Computed redesign of an antibody Fv against a DUF1330 domain protein

The surface that the binder covers is a mostly greasy face of the target: one side of a helix, the loop that follows it, and the neighbouring strand with the turn at its end. The target is a DUF1330 domain-containing protein from Alphaproteobacteria, and the binder is an antibody Fv made of a heavy chain (HC) and a light chain (LC). The structures and binding effects described here are plausible, but they are computed, not measured.

Target sequence: MAAYVIIMREESIQDQEALAEYMRRAMESPFNPKMKILAFYGASETTEGKAPDGVVIMEFPTMEDAKEWYDSPHYREARKFRHKAAPNRDIFVEGFVMPTA

Starting binder, both chains: VH: EVQLVESGGGLVQPGGSLRLSCAASEFTFGLLLMSWVRQAPGKGLEWVSVIYNNGNTAYADSVKGRFTISRDNSKNTLYLQMNSLRAEDTGVYYCAREFGMIALYWGQGTLVTVSS VL: DIQMTQSPSSLSASVGDRVTITCQASQDISNKLNWYQQKPGKAPKLLIFDASALFTGVPSRFSASGSGTDFTFTISSLQPEDIATYYCHQTLNPPRTFGQGTRLEIK

Computed backbone of the complex, before any changes:
């Protein structure tokens, strides 16, 4: 089952230096061939409820792969700065498989 | 610190081809995009192409159909295959590493001259 | 395509002056705009991202604001090392267009 990681930045950036540090660390992230980025802070429209400041959507082959990335030594340190920069909601969602044949 | 080094520029006749390379000193592409930006002599910056983490690509209209962006993650190398070159393609070609769509690191550039 | 119009195309100012550069998008780009500095003979360098966020190591005399279609970049007290061309760059949609640039010179 595919897994999706949704990162919602709930509010505008409150700590610019923390964001810059996160970006620097993310630029140095180990390559992860299992990660497919589906959306990365692209333009969005909120039709109901509170608008997030930005959204990232990633796909992994399995939930275990998503958690392994999220808790990897490098990303575990980097995400501290993302959380410091603004309120975030990090969500793991199990996908479903549509029959193809 | 990430360093980007472009190569493959040179003098070529109109209609010719060149392949540019951009080597990264350290390999990290979990959240990265790679792009090419060019600058004609004495002119401003012009975005050329981007390759996303998922392999999807986008091109400026001026190069679409003639240029192909690609990468080899095992070699930490970004490529730009340039075919059917024209005089207006003359310029310095920079590669950039992006966080999202923010170009944080730029190479030194490689000069492409398209002239008879 | 999203067109980016910078103003002015060039300007001269004295050391210590406040310098303001504007950038206007042909459509709403939210905060998806970055500012780059390019010194003569050098590659561009990121100064400001997402309309207003100062990148690490950029002096505090640089600032920027704006959202939607109208964006402003400011140097609060011009220094000799700020001689450069400044570009805005929209990142909402491909083609990801640059402004035409603003050449800044010291009197």
């Amino acid at each position: 089952m595919a897994a999706y990681v949704i990162i919602m930045r709930e509010e505008s950036i409150q700590d610019q230096e923390a964001l810059a540090e996160y970006m620097r660390r993310a630029m140095e992230s180990p390559f992860n061939p299992k990660m497919k980025i589906l959306a990365f802070y692209g333009a969005s429209e909120t039709t109901e409820g509170k608008a997030p400041d930005g959204v990232v959507i990633m796909e992994f082959p399995t939930m275990e792969d998503a958690k392994e990335w999220y808790d990897s030594p490098h990303y575990r340190e980097a995400r501290k700065f993302r959380h410091k920069a603004a309120p975030n909601r990090d969500i793991f969602v199990e996908g479903f498989v549509m029959p193809t044949a | 610190e990430v360093q980007l080094v472009e190569s493959g520029g040179g003098l070529v006749q109109p209609g010719g081809s060149l392949r540019l390379s951009c080597a990264a000193s350290e390999f990290t592409f979990g959240l990265l995009l790679m792009s090419w930006v060019r600058q004609a002599p004495g002119k401003g910056l012009e975005w050329v192409s981007v390759i996303y983490n998922n392999g999807n690509t986008a091109y400026a209209d001026s190069v679409k159909g003639r240029f192909t962006i690609s990468r080899d993650n095992s070699k930490n190398t970004l490529y730009l295959q340039m075919n059917s070159l024209r005089a207006e393609d003359t310029g310095v070609y920079y590669c950039a590493r992006e966080f999202g769509m923010i170009a944080l690191y730029w190479g030194q550039g490689t000069l492409v001259t398209v002239s008879s | 395509d999203i067109q980016m119009t910078q103003s002015p195309s060039s300007l001269s100012a004295s050391v210590g002056d406040r310098v303001t550069i504007t950038c206007q998008a042909s459509q709403d780009i939210s905060n998806k705009l970055n500012w780059y500095q390019q010194k003569p003979g050098k590659a561009p360098k990121l100064l400001i991202f997402d309309a207003s966020a100062l990148f690490t190591g950029v002096p505090s005399r640089f600032s920027a604001s704006g959202s939607g279609t109208d964006f402003t970049f400011t140097i609060s007290s011009l220094q000799p090392e700020d001689i450069a061309t400044y570009y805005c760059h929209q990142t909402l949609n491909p083609p990801r267009t640059f402004g035409q640039g603003t050449r800044l010179e010291i009197k």

Numbering is sequential along each chain. In the starting model, HC Phe99 sits at the centre, packed against target Tyr22, Met23, Ala26, Met27 and Phe40. HC Leu32, Arg97, Leu104 and Tyr105 gather around target Met27, while HC Asn53 reaches target Ile37 and HC Asn73 reaches target Phe31. On the other side, LC Phe49 covers target Leu19 and Met23, LC Lys32 hydrogen-bonds to the backbone of target Tyr41, and LC Leu92 rests on target Ala43. HC Glu26 lies close to target Glu28, a pairing of like charges. This design is the first incumbent, and each mutant below is compared with the incumbent of its moment.

1. The first mutant is HC p.Phe99Trp / LC p.Ala53Ile. HC Phe99, in CDR-H3, is the central aromatic just described; LC Ala53, in CDR-L2, only grazes target Gln16. In this model, the double mutation renders the binder no more or less sticky toward the target, so the incumbent stays. HC Trp99 keeps Tyr22, Met23, Met27 and Phe40 and touches Tyr41 in place of Ala26, while LC Ile53 now packs against Ile13, Gln16 and Leu19. The likely reading is that one large aromatic stands in for another at position 99; why the added light-chain contacts bring no predicted gain is not clear from the model.

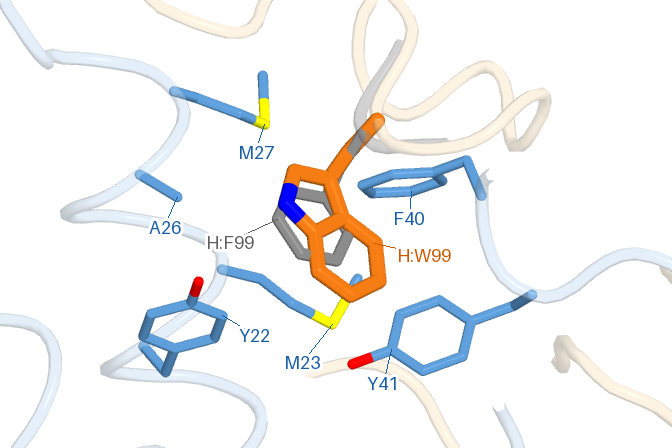
Close-up of HC p.Phe99Trp, with the old side chain in gray, the new one in orange, and target residues Tyr22, Met23, Ala26, Met27, Phe40 and Tyr41 in blue. Dashes in these pictures mark polar contacts in a single prediction; the text follows the consensus of the predictions, so the two can differ.

2. Next comes HC p.Gly100Ile / HC p.Tyr105Arg, both in CDR-H3. Gly100 lightly touches target Phe40, and Tyr105 packs against target Met27. Relative to the incumbent, the double mutation is predicted to make the interaction with the target weaker, and it is dropped. The model does not settle on a reliable placement for the mutant, so its new contacts cannot be read. A plausible cost is the charged arginine, which replaces an aromatic side chain against apolar Met27, but the isoleucine may share the blame.

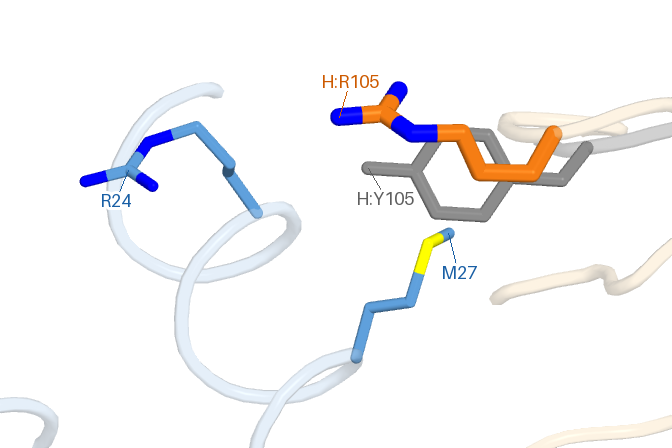
Close-up of HC p.Tyr105Arg, with target residues Arg24 and Met27.

3. The third mutant is HC p.Phe99Leu / LC p.Phe55Gln. HC Phe99 is again the central aromatic, with its five target neighbours; LC Phe55, in CDR-L2, has no lasting contact with the target. Predicted effect of the pair on target engagement: greatly reduced relative to the incumbent, which is kept. No trustworthy pose emerges, so the contacts of Leu99 and Gln55 remain unknown. Leucine is smaller than phenylalanine and not aromatic, which probably leaves the centre less well filled, although the two mutations are not separated here.

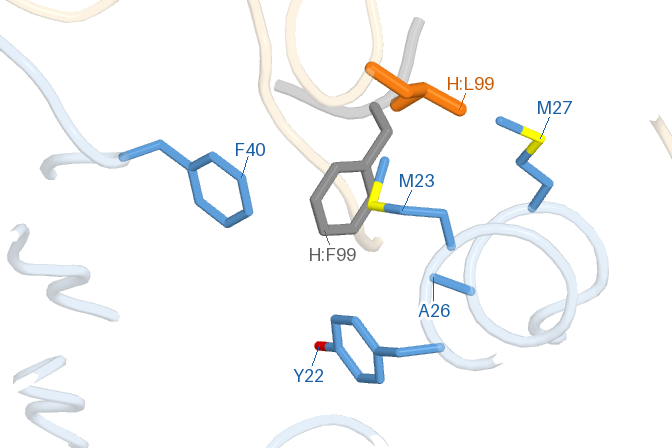
Close-up of HC p.Phe99Leu, with target residues Tyr22, Met23, Ala26, Met27 and Phe40.

4. HC p.Phe99Leu returns, now joined by HC p.Leu104Val. Leu104, also in CDR-H3, packs beside Phe99 on target Met23 and Met27. The double mutation on the target: probable impairment, as modelled, and the incumbent stays. Once more the placement is too uncertain to describe contacts. Both changes shorten greasy side chains over the same methionines, so a loss of apolar cover is a reasonable inference, with no way to divide it between them.

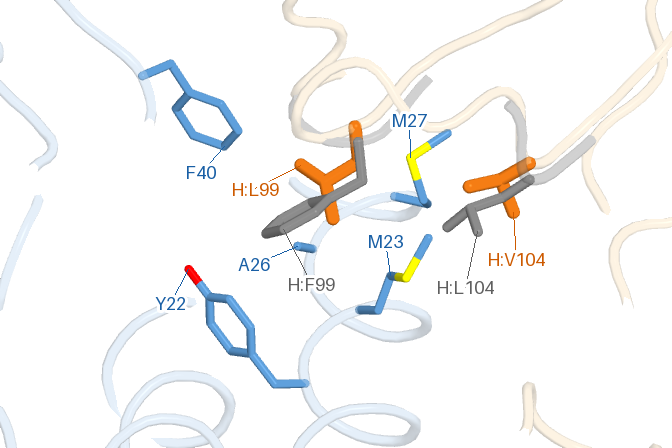
Close-up of HC p.Phe99Leu / HC p.Leu104Val, with target residues Tyr22, Met23, Ala26, Met27 and Phe40.

5. This mutant carries HC p.Leu32Phe / LC p.Phe49Asn / LC p.Ala53Gly. HC Leu32, in CDR-H1, packs on target Met27; LC Phe49, a framework residue, packs on target Leu19 and Met23; LC Ala53 grazes target Gln16. What the triple mutation does, basically, is reduce predicted binding, and by a wide margin, so it is not carried forward. The model offers no dependable view of the new side chains. Asparagine is polar and a poor match for Leu19 and Met23, which makes p.Phe49Asn a suspect, but only a suspect, among three mutations.

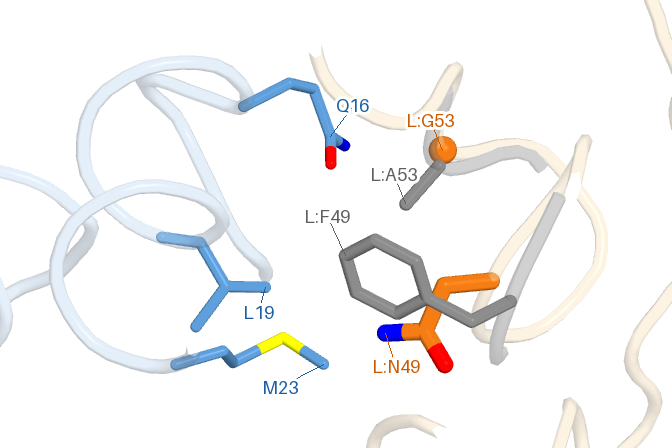
Close-up of LC p.Phe49Asn / LC p.Ala53Gly, the variant laid onto the earlier design's pose, with target residues Gln16, Leu19 and Met23.

6. Three heavy-chain mutations come together here: HC p.Thr28Arg / HC p.Arg97Tyr / HC p.Tyr105Ile. Thr28, in CDR-H1, lightly touches target Met27, Glu28, Ser29 and Pro30. Arg97 packs on target Met27 and hydrogen-bonds to its backbone, and Tyr105 packs on the same methionine. In the computed comparison, the triple mutation renders the binder no more or less sticky toward the target, and the incumbent stands. Arg28 now packs on Pro30, Tyr97 keeps Met27 but not the hydrogen bond, and Ile105 merely brushes Met27. Elsewhere, HC Leu33 gains Phe40 while HC Phe99 loses Met27. Gains and losses may simply offset each other.

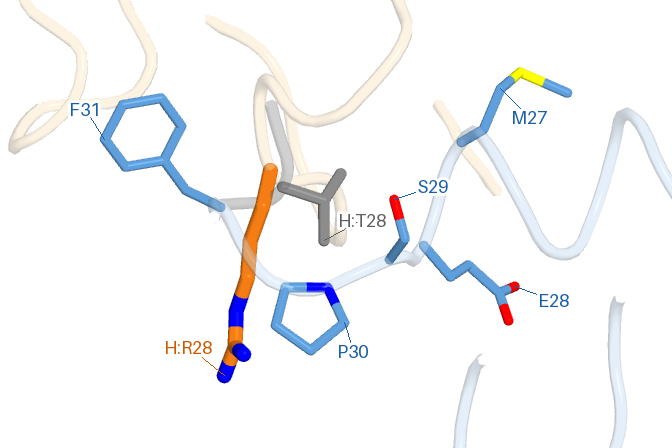
Close-up of HC p.Thr28Arg, with target residues Met27, Glu28, Ser29, Pro30 and Phe31.

7. The next mutant is HC p.Leu32Trp / HC p.Asn53Ser. Leu32 packs on target Met27, and Asn53, in CDR-H2, packs on target Ile37. Relative to the incumbent, the double mutation is expected to make the interaction with the target weaker, and it goes no further. The new contacts cannot be resolved with any confidence. Tryptophan is much bulkier than leucine and may not fit where Leu32 sits; the shorter serine could equally matter, and the pair does not tell them apart.

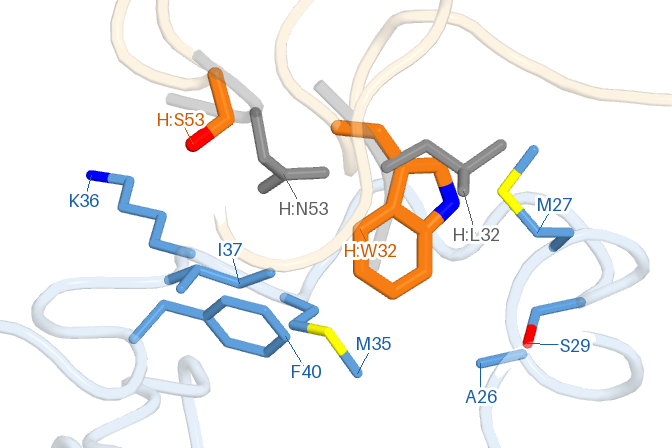
Close-up of HC p.Leu32Trp / HC p.Asn53Ser, with target residues Ala26, Met27, Ser29, Met35, Lys36, Ile37 and Phe40.

8. Attention turns to CDR-L2 with LC p.Ala53Ile / LC p.Phe55Trp. Ala53 grazes target Gln16, and Phe55 has no lasting hold on the target. Predicted effect of the pair on target engagement: improved relative to the incumbent, and this mutant takes its place. Ile53 packs on Ile13 and Gln16, and Trp55 settles on Ala20 and Met23. Large, apolar Trp55 probably adds useful cover on the helix. Since p.Ala53Ile also featured in the first mutant without a predicted gain, Trp55 looks the likelier contributor, though it is never tested alone.

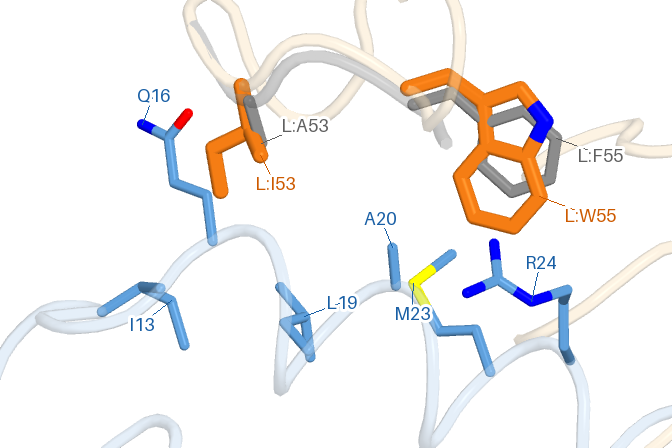
Close-up of LC p.Ala53Ile / LC p.Phe55Trp, with target residues Ile13, Gln16, Leu19, Ala20, Met23 and Arg24.

9. On this new background comes HC p.Gly100Tyr / LC p.Leu92Asp. HC Gly100 lightly touches target Phe40; LC Leu92, in CDR-L3, packs on target Ala43. The double mutation on the target: probable wash, by prediction, so the incumbent is unchanged. Tyr100 packs on Phe40 and Tyr41 and hydrogen-bonds to the backbone of Tyr41, whereas Asp92 has no steady contact. LC Phe49 gains Ala20, but LC Lys32 gives up its own hydrogen bond to the Tyr41 backbone. One polar contact at Tyr41 seems to have been exchanged for another.

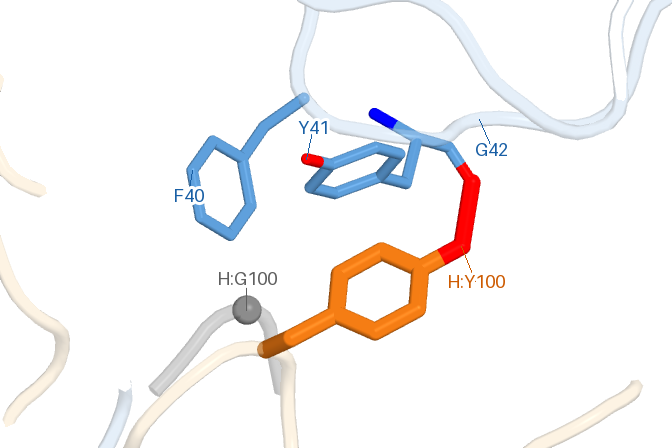
Close-up of HC p.Gly100Tyr, with target residues Phe40, Tyr41 and Gly42.

10. Here the mutant is HC p.Phe99Leu / LC p.Phe49Met / LC p.Trp55Val. HC Phe99 holds its central five-residue contact, LC Phe49 packs on target Leu19 and Met23, and LC Trp55 packs on target Ala20 and Met23. What the triple mutation does, basically, is reduce binding heavily, according to the prediction, and the incumbent remains. No convincing pose is available for the new side chains. All three positions trade an aromatic for a non-aromatic residue, so lost aromatic cover is the natural inference, without a share assigned to any one of them.

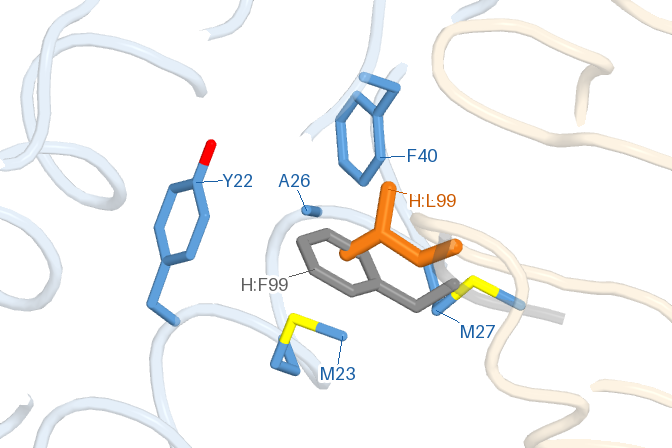
Close-up of HC p.Phe99Leu, with target residues Tyr22, Met23, Ala26, Met27 and Phe40.

11. The next pair is HC p.Phe29Ser / LC p.Lys32Phe. HC Phe29, in CDR-H1, barely meets target Phe31, while LC Lys32, in CDR-L1, hydrogen-bonds to the backbone of target Tyr41. In the modelled complex, the double mutation renders the binder stickier toward the target, and it becomes the incumbent. Ser29 has only faint contact with Ser29 and Phe31 of the target. LC Phe32 gives up the hydrogen bond and packs on Gly42 and Ala43. An apolar ring probably suits this small, uncharged patch, but the two mutations are not isolated.

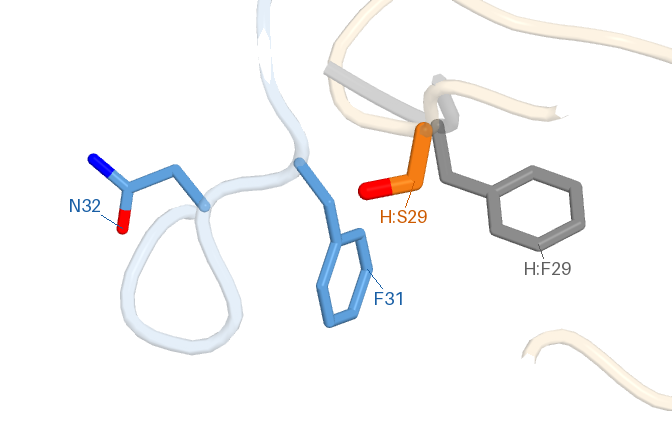
Close-up of HC p.Phe29Ser, with target residues Phe31 and Asn32.

12. CDR-H3 is revisited with HC p.Arg97Asn / HC p.Gly100Glu. Arg97 packs on target Met27 and hydrogen-bonds to its backbone; Gly100 lightly touches target Phe40. Relative to the incumbent, the double mutation is predicted to make the interaction with the target weaker, and it is set aside. Asn97 still packs on Met27, Glu100 packs on Phe40 and Tyr41, and the backbone of HC Glu1 gains a hydrogen bond to target Glu28. More contacts do not mean a better prediction here; a charged glutamate against two aromatic residues may be the cost.

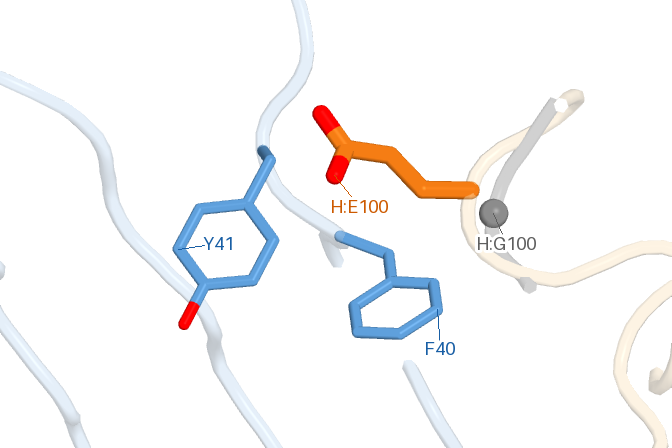
Close-up of HC p.Gly100Glu, with target residues Phe40 and Tyr41.

13. HC p.Arg97Asn appears again, this time with HC p.Ser29Gly / HC p.Phe99Trp. Ser29 is in faint contact with target Ser29 and Phe31, Arg97 packs on and hydrogen-bonds to target Met27, and Phe99 holds the centre. Predicted effect of the three on target engagement: improved relative to the incumbent, which they replace. Gly29 just meets Phe31, Asn97 keeps its packing on Met27, and Trp99 covers all five of the residues that Phe99 did. The HC Glu1 backbone hydrogen bond to target Glu28 appears here too. The contacts hardly change, so they do not explain the gain; they do suggest that Asn97 is tolerable in this setting.

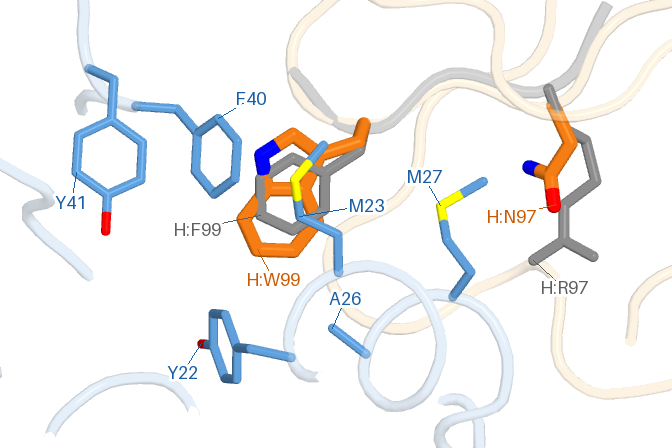
Close-up of HC p.Arg97Asn / HC p.Phe99Trp, with target residues Tyr22, Met23, Ala26, Met27, Phe40 and Tyr41.

14. The same two CDR-H3 positions change in HC p.Asn97Phe / HC p.Trp99Ile. Asn97 packs on target Met27, and Trp99 spans target Tyr22, Met23, Ala26, Met27 and Phe40. The double mutation on the target: probable impairment, in the computed ranking, and the incumbent is retained. Phe97 only skims Met27, and Ile99 keeps Ala26, Met27 and Phe40 but loses Tyr22 and Met23. LC Phe49 and Thr56 gain Ala20, while HC Leu104 loses Met23 and the Glu1 hydrogen bond disappears. Isoleucine is probably too small to span the centre as tryptophan does.

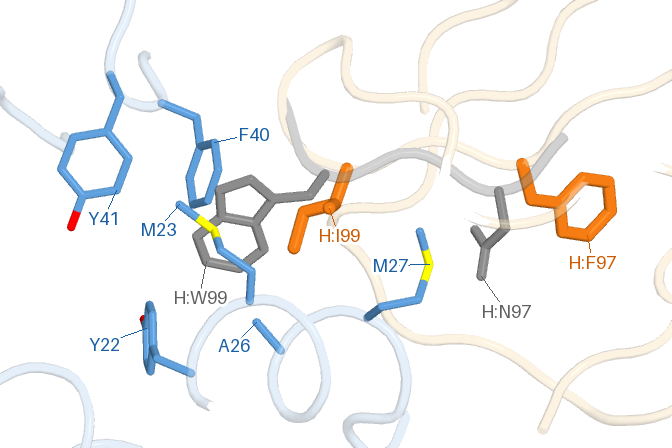
Close-up of HC p.Asn97Phe / HC p.Trp99Ile, with target residues Tyr22, Met23, Ala26, Met27, Phe40 and Tyr41.

15. Now HC p.Gly30His / HC p.Asn53Val. Gly30, in CDR-H1, lightly touches target Ser29, Pro30, Met35 and Ile37; Asn53 packs on target Ile37. What the double mutation does, basically, is reduce predicted binding by a large amount, so it is not adopted. His30 packs on Phe31 and Ile37, but Val53 has no steady contact. LC Thr56 gains Ala20, while HC Leu104 again loses Met23 and the Glu1 hydrogen bond is gone. The bulk of histidine in place of glycine may disturb this tight spot, though the loss at position 53 is an equally fair candidate.

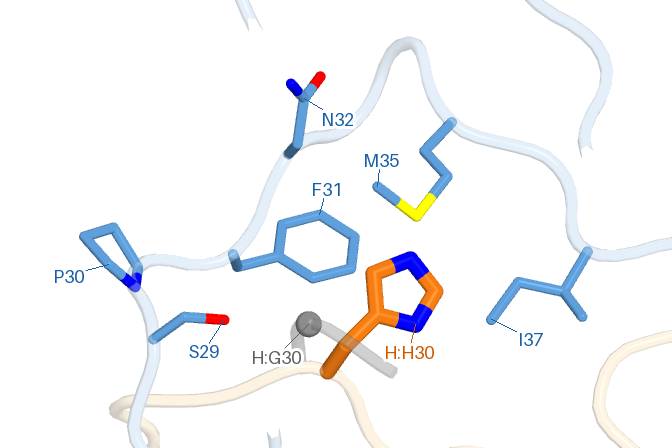
Close-up of HC p.Gly30His, with target residues Ser29, Pro30, Phe31, Asn32, Met35 and Ile37.

16. The mutant here is HC p.Gly29Phe / LC p.Leu92Arg. HC Gly29 just meets target Phe31, and LC Leu92 has only a light touch on target Ala43. In the model, the double mutation renders the binder stickier toward the target, and it becomes the incumbent. HC Phe29 packs on Ala26, Met27, Met35, Ile37 and Phe40 and shares a backbone-to-backbone hydrogen bond with target Ser29; LC Arg92 packs on Ala43. LC Thr56 gains Ala20, whereas HC Leu31 loses Phe40, HC Asn97 loses Met27 and the Glu1 hydrogen bond goes. A large apolar ring among apolar neighbours is the likeliest source of the gain, with Arg92 unseparated.

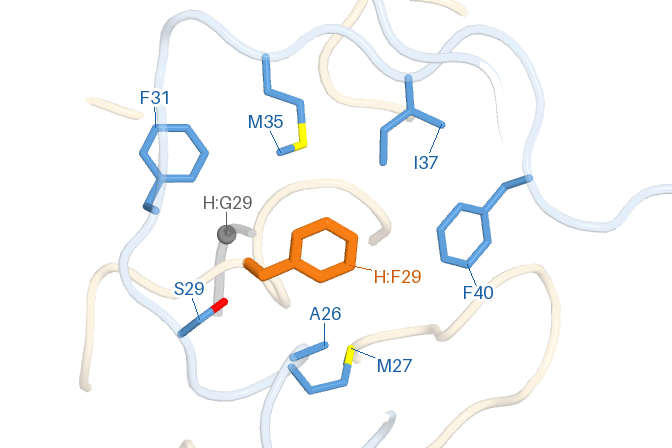
Close-up of HC p.Gly29Phe, with target residues Ala26, Met27, Ser29, Phe31, Met35, Ile37 and Phe40.

That last mutant is the overall best, and it is predicted to bind far better than the starting design. Compared with the start, it carries HC p.Arg97Asn / HC p.Phe99Trp / LC p.Lys32Phe / LC p.Ala53Ile / LC p.Phe55Trp / LC p.Leu92Arg; HC position 29 has returned to phenylalanine.

Final binder, both chains: VH: EVQLVESGGGLVQPGGSLRLSCAASEFTFGLLLMSWVRQAPGKGLEWVSVIYNNGNTAYADSVKGRFTISRDNSKNTLYLQMNSLRAEDTGVYYCANEWGMIALYWGQGTLVTVSS VL: DIQMTQSPSSLSASVGDRVTITCQASQDISNFLNWYQQKPGKAPKLLIFDASILWTGVPSRFSASGSGTDFTFTISSLQPEDIATYYCHQTRNPPRTFGQGTRLEIK

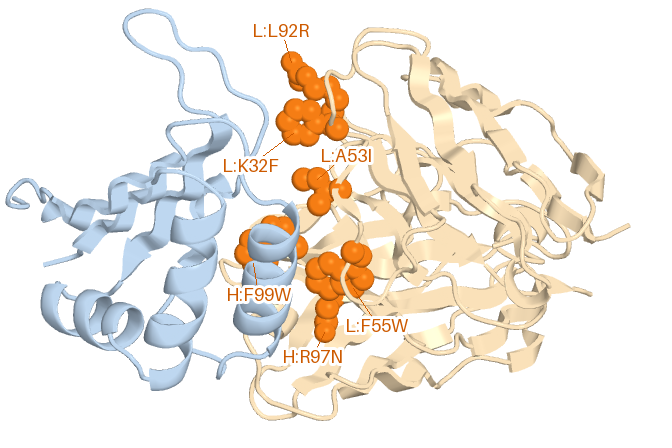
The whole final complex, with the target in pale blue, the binder in pale orange, and the side chains that differ from the start as orange spheres.

What this target wants, as far as the predictions go, is broad apolar and largely aromatic cover. At the centre, they favor a large aromatic at HC 99, over target Tyr22, Met23, Ala26, Met27 and Phe40: every mutant with leucine or isoleucine there ranks lower, though always with companion mutations. HC Leu104 supports it on Met23 and Met27. On the helix, the predictions favor keeping LC Phe49 and placing tryptophan at LC 55; asparagine or methionine at 49 and glutamine or valine at 55 occur only in mutants that fare much worse. At the turn, phenylalanine at LC 32 suits Gly42 and Ala43.

Along the loop and strand, HC Phe29 is valuable in the final model, yet the same residue barely touches the target at the start, so its worth depends on its surroundings. HC Asn53 is best left alone: its side chain finally hydrogen-bonds to the backbones of Met35 and Ile37, and both serine and valine appear in weaker predictions. HC Leu32 likewise seems better than phenylalanine or tryptophan, and HC Gly30 better than histidine, with the doubt that comes from combined mutations.

Some positions look more forgiving. HC 97 accepts asparagine, and tyrosine there belongs to a predicted wash. HC 105 may accept isoleucine, but arginine is less promising. LC 92 appears in a wash as aspartate and in a gain as arginine. HC 100 is best kept as glycine, since tyrosine brings no predicted gain and isoleucine and glutamate accompany losses. The things to avoid, then, are small or polar replacements for the central aromatics, acidic charge against Phe40 and Tyr41, and extra bulk in the tight parts of CDR-H1.